A histidine on a helix of acylphosphatase, the target here, sits in the middle of the site this nanobody covers. Glutamates lie toward one end of that helix, with an arginine, a tyrosine and a valine toward the other. Every structure and binding outcome described here comes from computation, with no experimental measurement behind it.

Target sequence: MFGYGLNVFWLLTHFILFPLSQFAMSSKYASVDFEIFGNVQGVCFRMYTEDQAKKLGVNGWVKNTRQGTVIGQVQGPPEKVSEMKHWLRYVGSPSSRIDRAEFTNERDISKLEIRGFGTRY

Starting nanobody: AVQLQASGGGFVQPGGSLRLSCAASGFTFSIYIMGWFRQAPGKEREFVSSIPGYSGTKNYADSVKGRFTISRDNSKNTVYLQMNSLRAEDTATYYCAKIDYPVGGTEKVYWGQGTQVTVSS

Here is the predicted structure of the unmutated complex.
């Protein structure tokens, strides 16, 4: 069946080109910005956020705002970023009350832009 | 369509135990965070526990830590809540939930039918 020989040659050529293109589009990490609303200041929220981020192996920062919210940025493997978003929305520190979490500027990144996880002032 | 069916509720004395189950269908179960929420009469629905789809950190509300254990069986599309050392304040309707974190948006929670848990002497 001479058609199989031509198909194999054609497929090998396309297969080589397509995998390189797909690999170039893949990302290793995600980045997301967050803002947390509720009773989230004065309840050690920033300290527990640092601890949780280190436990999950994500990088970033956390800060209180003058408006009474907590903001920051999380970077890491996409699945770990998702786990961190969930913690920020539903768990938080003891005694916190989280009414809403906003996640913005979510994007794929090829390199982590932040080392470690720390509190900013 | 997302379908979530919680079961295993009932009447139990303080200090007793119950195991809730939630059968899930209509989505790829193994990749989503699954959770339990509860609602007592006249109160807002509150977070109880969650478990990521893959290996990761289980989460618990402070009021249930050490007494409740969440687990899942991805081969059966089922999430469980083992409830030990039950107290009167655990009386509520318990809801199984699928929790989705869309890129750049707020979380979306899909609820199932609840199962009643009543803790009373």
């Amino acid at each position: 069946m001479f058609g199989y020989g031509l198909n194999v040659f054609w497929l090998l050529t396309h297969f080589i080109l397509f995998p390189l293109s797909q690999f170039a589009m893949s990302s290793k990490y995600a980045s997301v910005d967050f803002e947390i609303f509720g009773n989230v200041q004065g309840v050690c929220f920033r300290m527990y956020t640092e601890d949780q981020a280190k436990k999950l192996g994500v990088n970033g920062w956390v800060k209180n705002t003058r408006q009474g919210t907590v903001i920051g940025q999380v970077q890491g493997p996409p699945e770990k970023v998702s786990e961190m978003k969930h913690w920020l929305r539903y768990v938080g520190s003891p005694s916190s009350r989280i009414d809403r979490a906003e996640f913005t500027n979510e994007r794929d990144i090829s390199k982590l832009e932040i080392r470690g996880f720390g509190t900013r002032y | 369509a997302v379908q979530l069916q919680a079961s295993g509720g009932g009447f139990v004395q303080p200090g007793g135990s119950l195991r809730l189950s939630c059968a899930a269908s209509g989505f790829t179960f193994s990749i989503y965070i699954m959770g339990w929420f509860r609602q007592a009469p006249g109160k807002e629905r509150e977070f109880v526990s969650s478990i990521p789809g893959y290996s990761g950190t289980k989460n618990y509300a402070d009021s249930v830590k050490g007494r409740f254990t969440i687990s899942r069986d991805n081969s059966k599309n089922t999430v469980y809540l083992q409830m030990n050392s039950l107290r009167a304040e655990d009386t509520a309707t318990y809801y199984c939930a699928k929790i989705d974190y869309p890129v750049g948006g707020t979380e979306k929670v899909y609820w199932g039918q609840g199962t009643q848990v009543t803790v009373s002497s």

Numbering is sequential along each chain and follows no antibody scheme. Initially, target H86 is surrounded by binder I33 from CDR1, S50 from CDR2 and Y101 from CDR3, while framework residues F37 and F47 rest against target Y90. Each variant makes substitutions in the parent sequence, the best binder so far.

I99Q, in CDR3, makes the modelled interface deteriorate sharply. I99 only grazes target H86 and Y90, yet the variant cannot be placed reliably. The isoleucine may support the loop in a way that polar glutamine cannot.

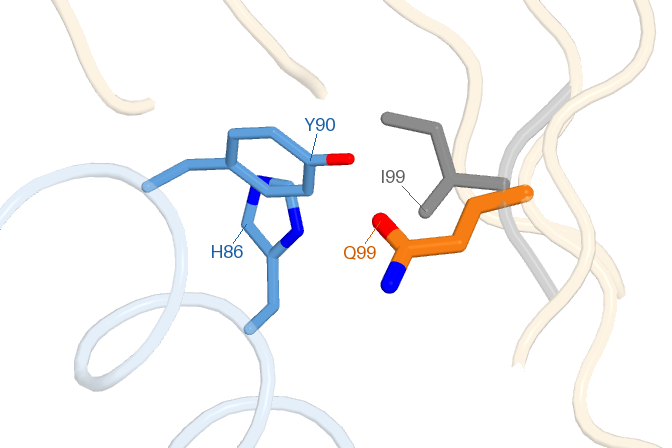
I99Q, overlaid on the parent pose near target H86 and Y90, with the old side chain gray, the new one orange and target residues blue. Throughout, dashed lines are the polar contacts of just the one model drawn; a bond that most other predictions lack is treated as absent in the text.

G104L, also in CDR3, is expected to hurt badly. The glycine backbone hydrogen bonds to target E106, and with leucine no dependable binding mode emerges. A bulky hydrophobic side chain may disfavor the turn that presents this backbone.

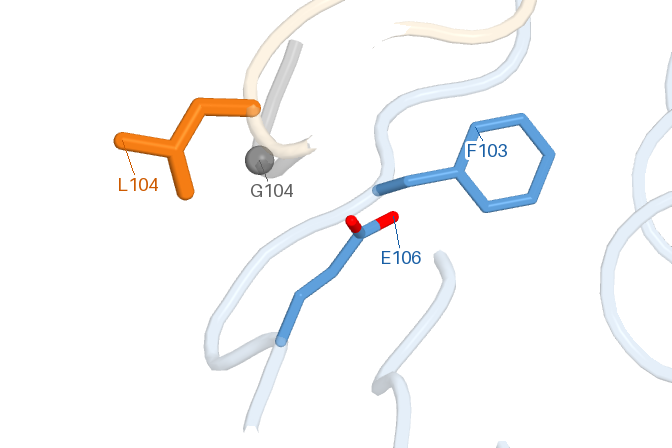
G104L with target F103 and E106.

With T57A in CDR2 and E107L in CDR3, the modelled interface deteriorates greatly. In the parent sequence, the T57 backbone bonds to target E83, while E107 forms a salt bridge with target R89 and a hydrogen bond with Y90. Leucine can make neither of the latter bonds, but the variant's placement is uncertain and neither substitution is tested alone.

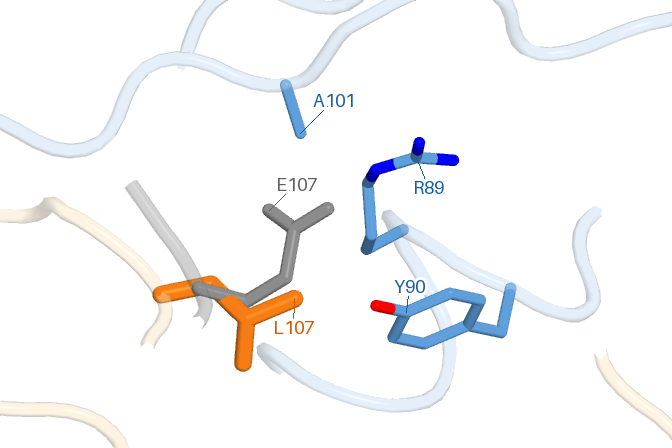
E107L with target R89, Y90 and A101.

Y54R, in CDR2, improves the modelled interface greatly. Tyrosine hardly reaches target E79, whereas arginine lies against it and forms a salt bridge. A long, positive side chain appears well suited to this acidic end of the helix, and Y54R enters the parent sequence.

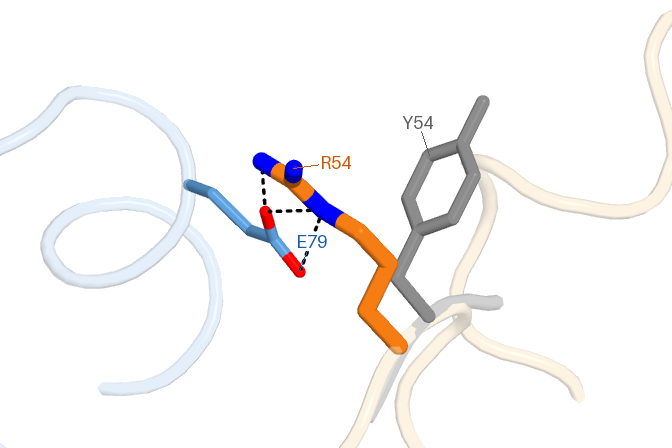
Y54R with target E79.

Pairing N59G in CDR2 with Y101S in CDR3 is expected to hurt severely. N59 rests on target V91, and Y101 lies against target K85 and H86, hydrogen bonding to the histidine. Shrinking both probably removes too much contact surface, and the variant has no trustworthy pose.

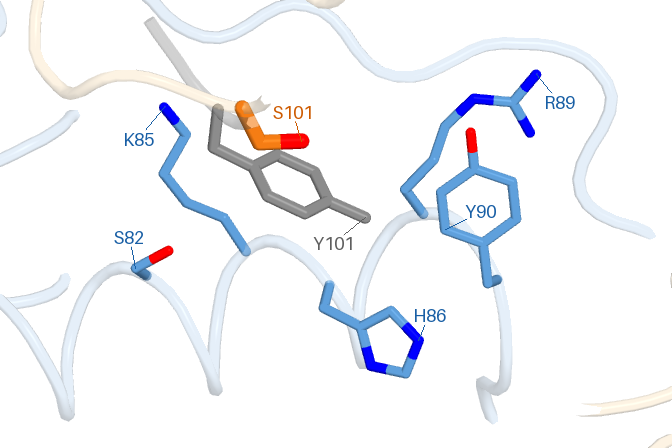
Y101S with target K85, H86, R89 and Y90.

The CDR3 substitutions Y101K and G104V together bring a steep deterioration in the modelled interface. No reliable complex is predicted. Lysine would replace an aromatic ring with a positive charge beside target K85, and branched valine could strain the backbone that bonds to target E106. Either might be responsible.

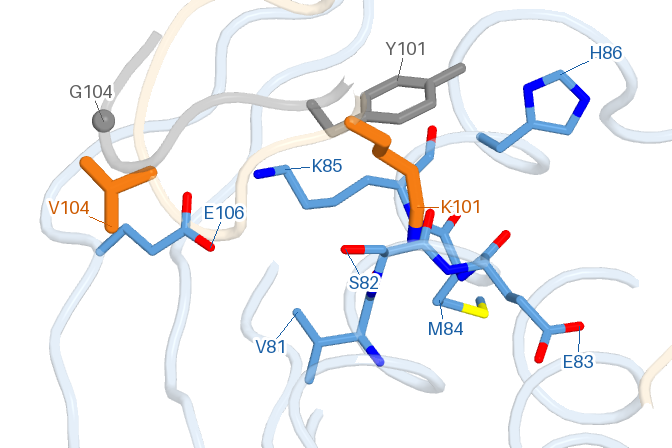
Y101K and G104V, overlaid on the parent pose, with target residues including K85, H86 and E106.

K108E, a charge reversal in CDR3, is expected to hurt. Neither residue keeps a steady contact with the target, so direct interactions do not explain the result.

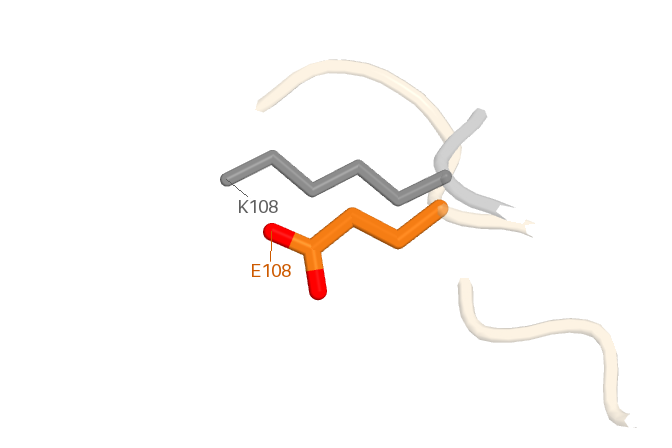
K108E, with no target residue near enough to draw.

When I33W in CDR1 accompanies T57I in CDR2, the modelled interface deteriorates. Tryptophan keeps the contact with target H86, reaches E83 and hydrogen bonds to S82. T57 only brushes the target in this parent sequence, whereas isoleucine meets target L56 and bonds to E83 through its backbone. Binder I99 also gains target Y90, but F47 loses target V91 and P52 loses target E83, suggesting that the added bulk disturbs existing packing.

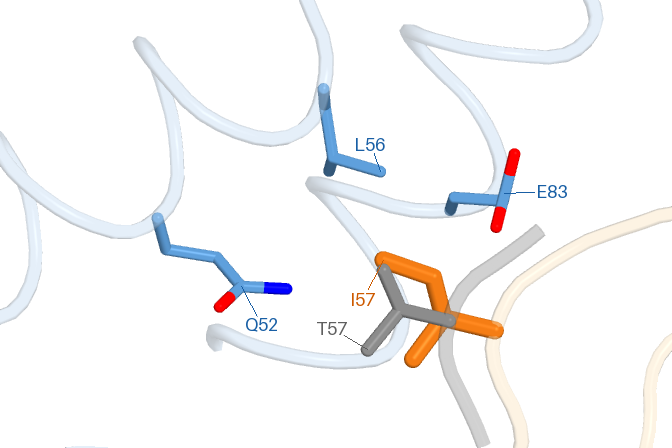
T57I with target Q52, L56 and E83.

Y101W, alone in CDR3, is expected to hurt. The larger ring retains target K85 and H86 and extends to target R89, Y90 and F103, while binder I99 settles against H86. However, the tyrosine's hydrogen bond to H86 disappears, and that bond may be worth more than the extra surface.

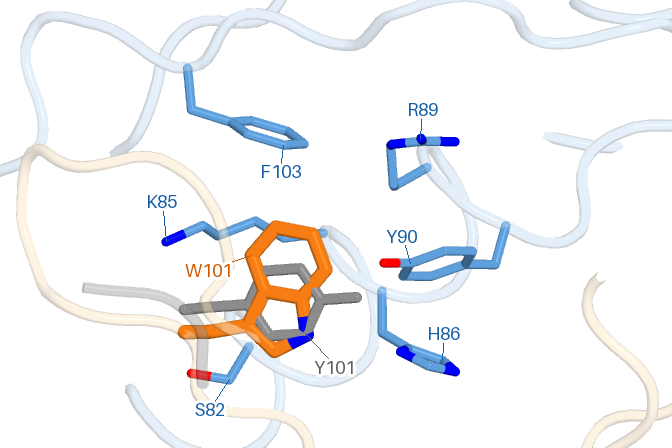
Y101W with target K85, H86, R89, Y90 and F103.

After P52E in CDR2, the modelled interface deteriorates sharply. Both residues lie against target E83, but glutamate puts one negative charge beside another. Repulsion probably outweighs the new contacts from binder S55 to E83 and from I99 to target H86. Framework D62 also loses its contact with target P94.

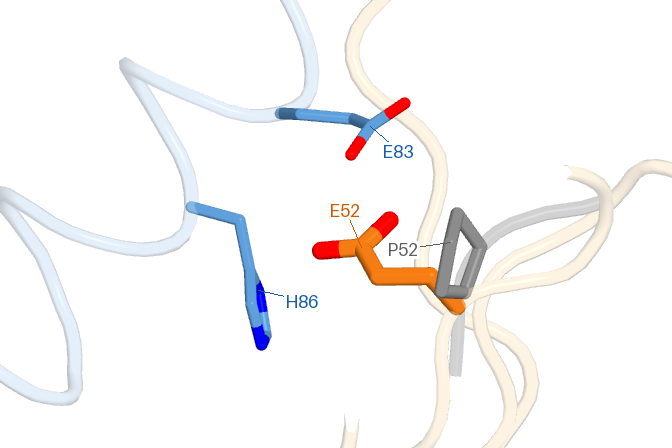
P52E with target E83 and H86.

S55G, in the same loop, is expected to hurt a great deal. Serine only skims target K80 and glycine makes no lasting contact, so the contacts do not account for so large an effect. Extra loop flexibility is one possibility.

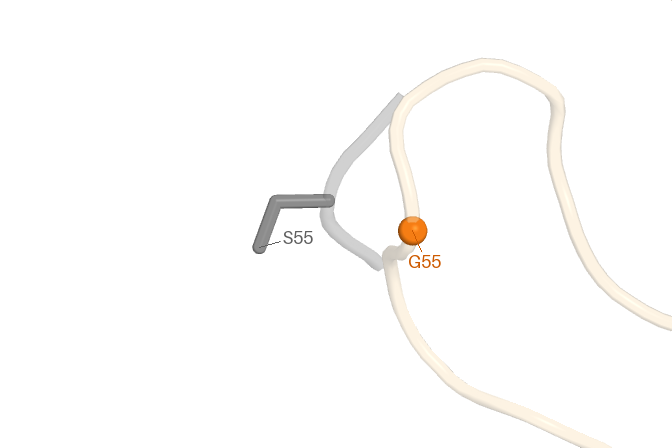
S55G, with the old binder overlaid on the new pose and no target residue near enough to draw.

V103R, in CDR3, is expected to help. Arginine preserves valine's packing against target E106 and adds a salt bridge to target D108, on a strand. As at position 54, length and positive charge seem to suit an acidic edge of the site. V103R joins Y54R in the parent sequence.

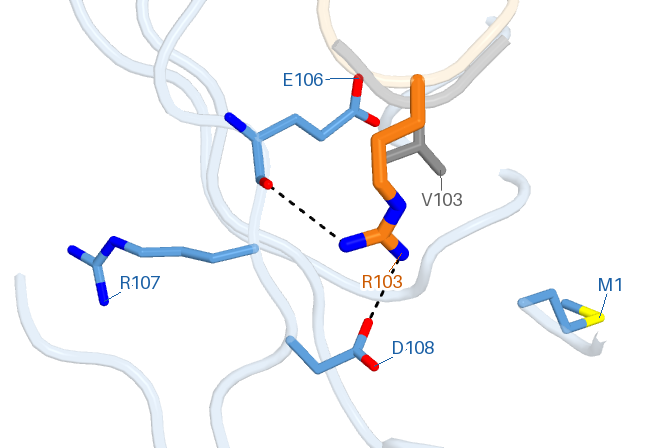
V103R with target E106, R107 and D108.

With P52A in CDR2 and G105A in CDR3, the modelled interface improves. A52 still touches target E83, binder S55 gains a hydrogen bond to that glutamate, and T57 now bonds to it through its side chain instead of its backbone. A105 gives up glycine's backbone bond to target F103. A better fit around E83 may explain the gain, though the two substitutions cannot be credited separately. Both are carried forward.

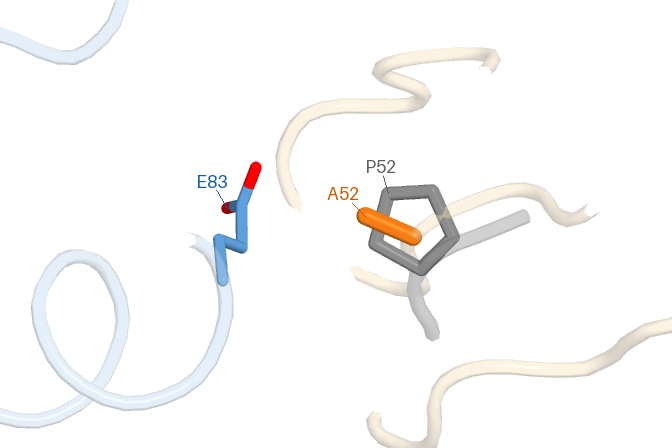
P52A with target E83.

Combining T57R in CDR2 with R103L in CDR3 makes the modelled interface deteriorate. R57 trades a hydrogen bond to target E83 for a salt bridge and reaches target L56. L103 still lies against target E106 but loses arginine's bond to that residue's backbone, its contact with target R107 and its bridge to D108. Binder E107 also stops packing against target Y90. The CDR3 losses plausibly outweigh any benefit at position 57.

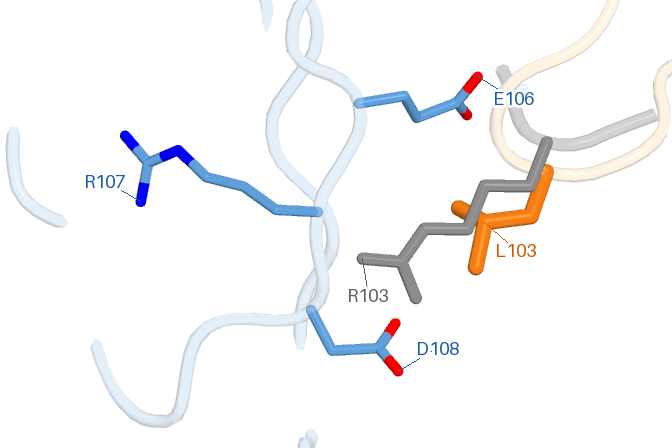
R103L with target E106, R107 and D108.

Y101F and G104E, both in CDR3, are together expected to hurt. Phenylalanine spreads across the same target residues as tryptophan and likewise lacks the hydrogen bond to H86. E104 keeps the backbone bond to target E106 and adds further contact there, so this position can accommodate some side chains. Binder F47 gains target H86 as I99 loses it, and R103 loses target R107 and the E106 backbone. The missing hydroxyl is a plausible cause, but is not isolated.

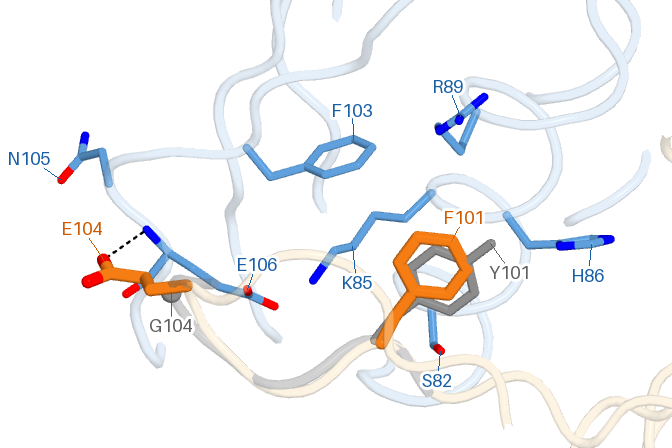
Y101F and G104E with target residues including K85, H86, R89 and E106.

G53S, in CDR2, causes the modelled interface to deteriorate. Glycine has no stable target contact, and serine merely brushes target E79. Over in CDR3, R103 loses its contacts with target R107 and the E106 backbone, which may reflect a small shift of the whole binder.

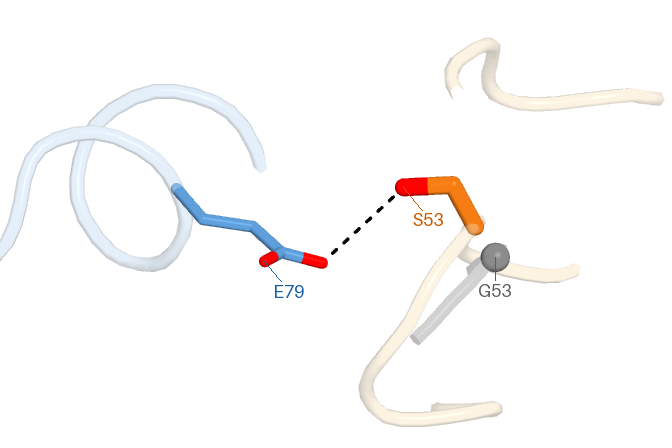
G53S with target E79.

The best design overall carries P52A, Y54R, V103R and G105A. Its modelled interface is greatly improved over the start and is predicted with confidence.

Final nanobody: AVQLQASGGGFVQPGGSLRLSCAASGFTFSIYIMGWFRQAPGKEREFVSSIAGRSGTKNYADSVKGRFTISRDNSKNTVYLQMNSLRAEDTATYYCAKIDYPRGATEKVYWGQGTQVTVSS

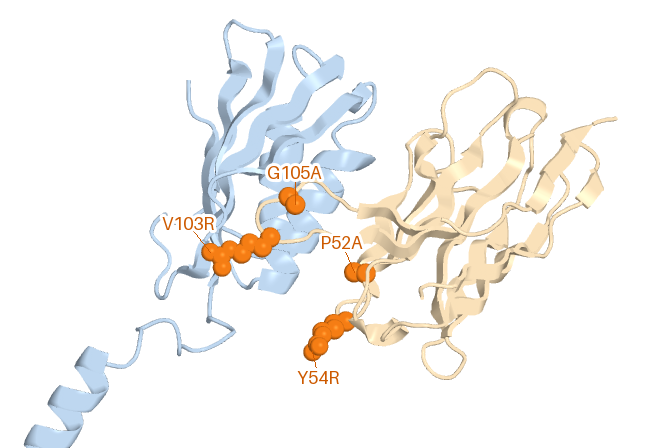
The whole final complex, with the target pale blue, the binder pale orange and side chains that differ from the start as orange spheres.

The predictions favor a binder that encloses target H86, with hydrophobic I33 and I99 against it and hydrogen bonds from S50 and Y101. Every variant that replaces this tyrosine fares worse, even with another aromatic ring. Further along the helix, aromatic F37 and F47 cover target Y90, F47 and N59 meet V91, and acidic E107 pairs with target R89.

At the acidic edges, the predictions favor arginine at binder position 54 for target E79 and at 103 for target D108. Around target E83, they favor a small, uncharged residue at 52 and hydroxyl groups at 55 and 57. Glycine remains the safest choice at binder positions 53 and 104. The changes to avoid are glutamate at 52 or 108, glutamine at 99 and glycine at 55, along with bulk that adds contacts at the expense of established packing or hydrogen bonds.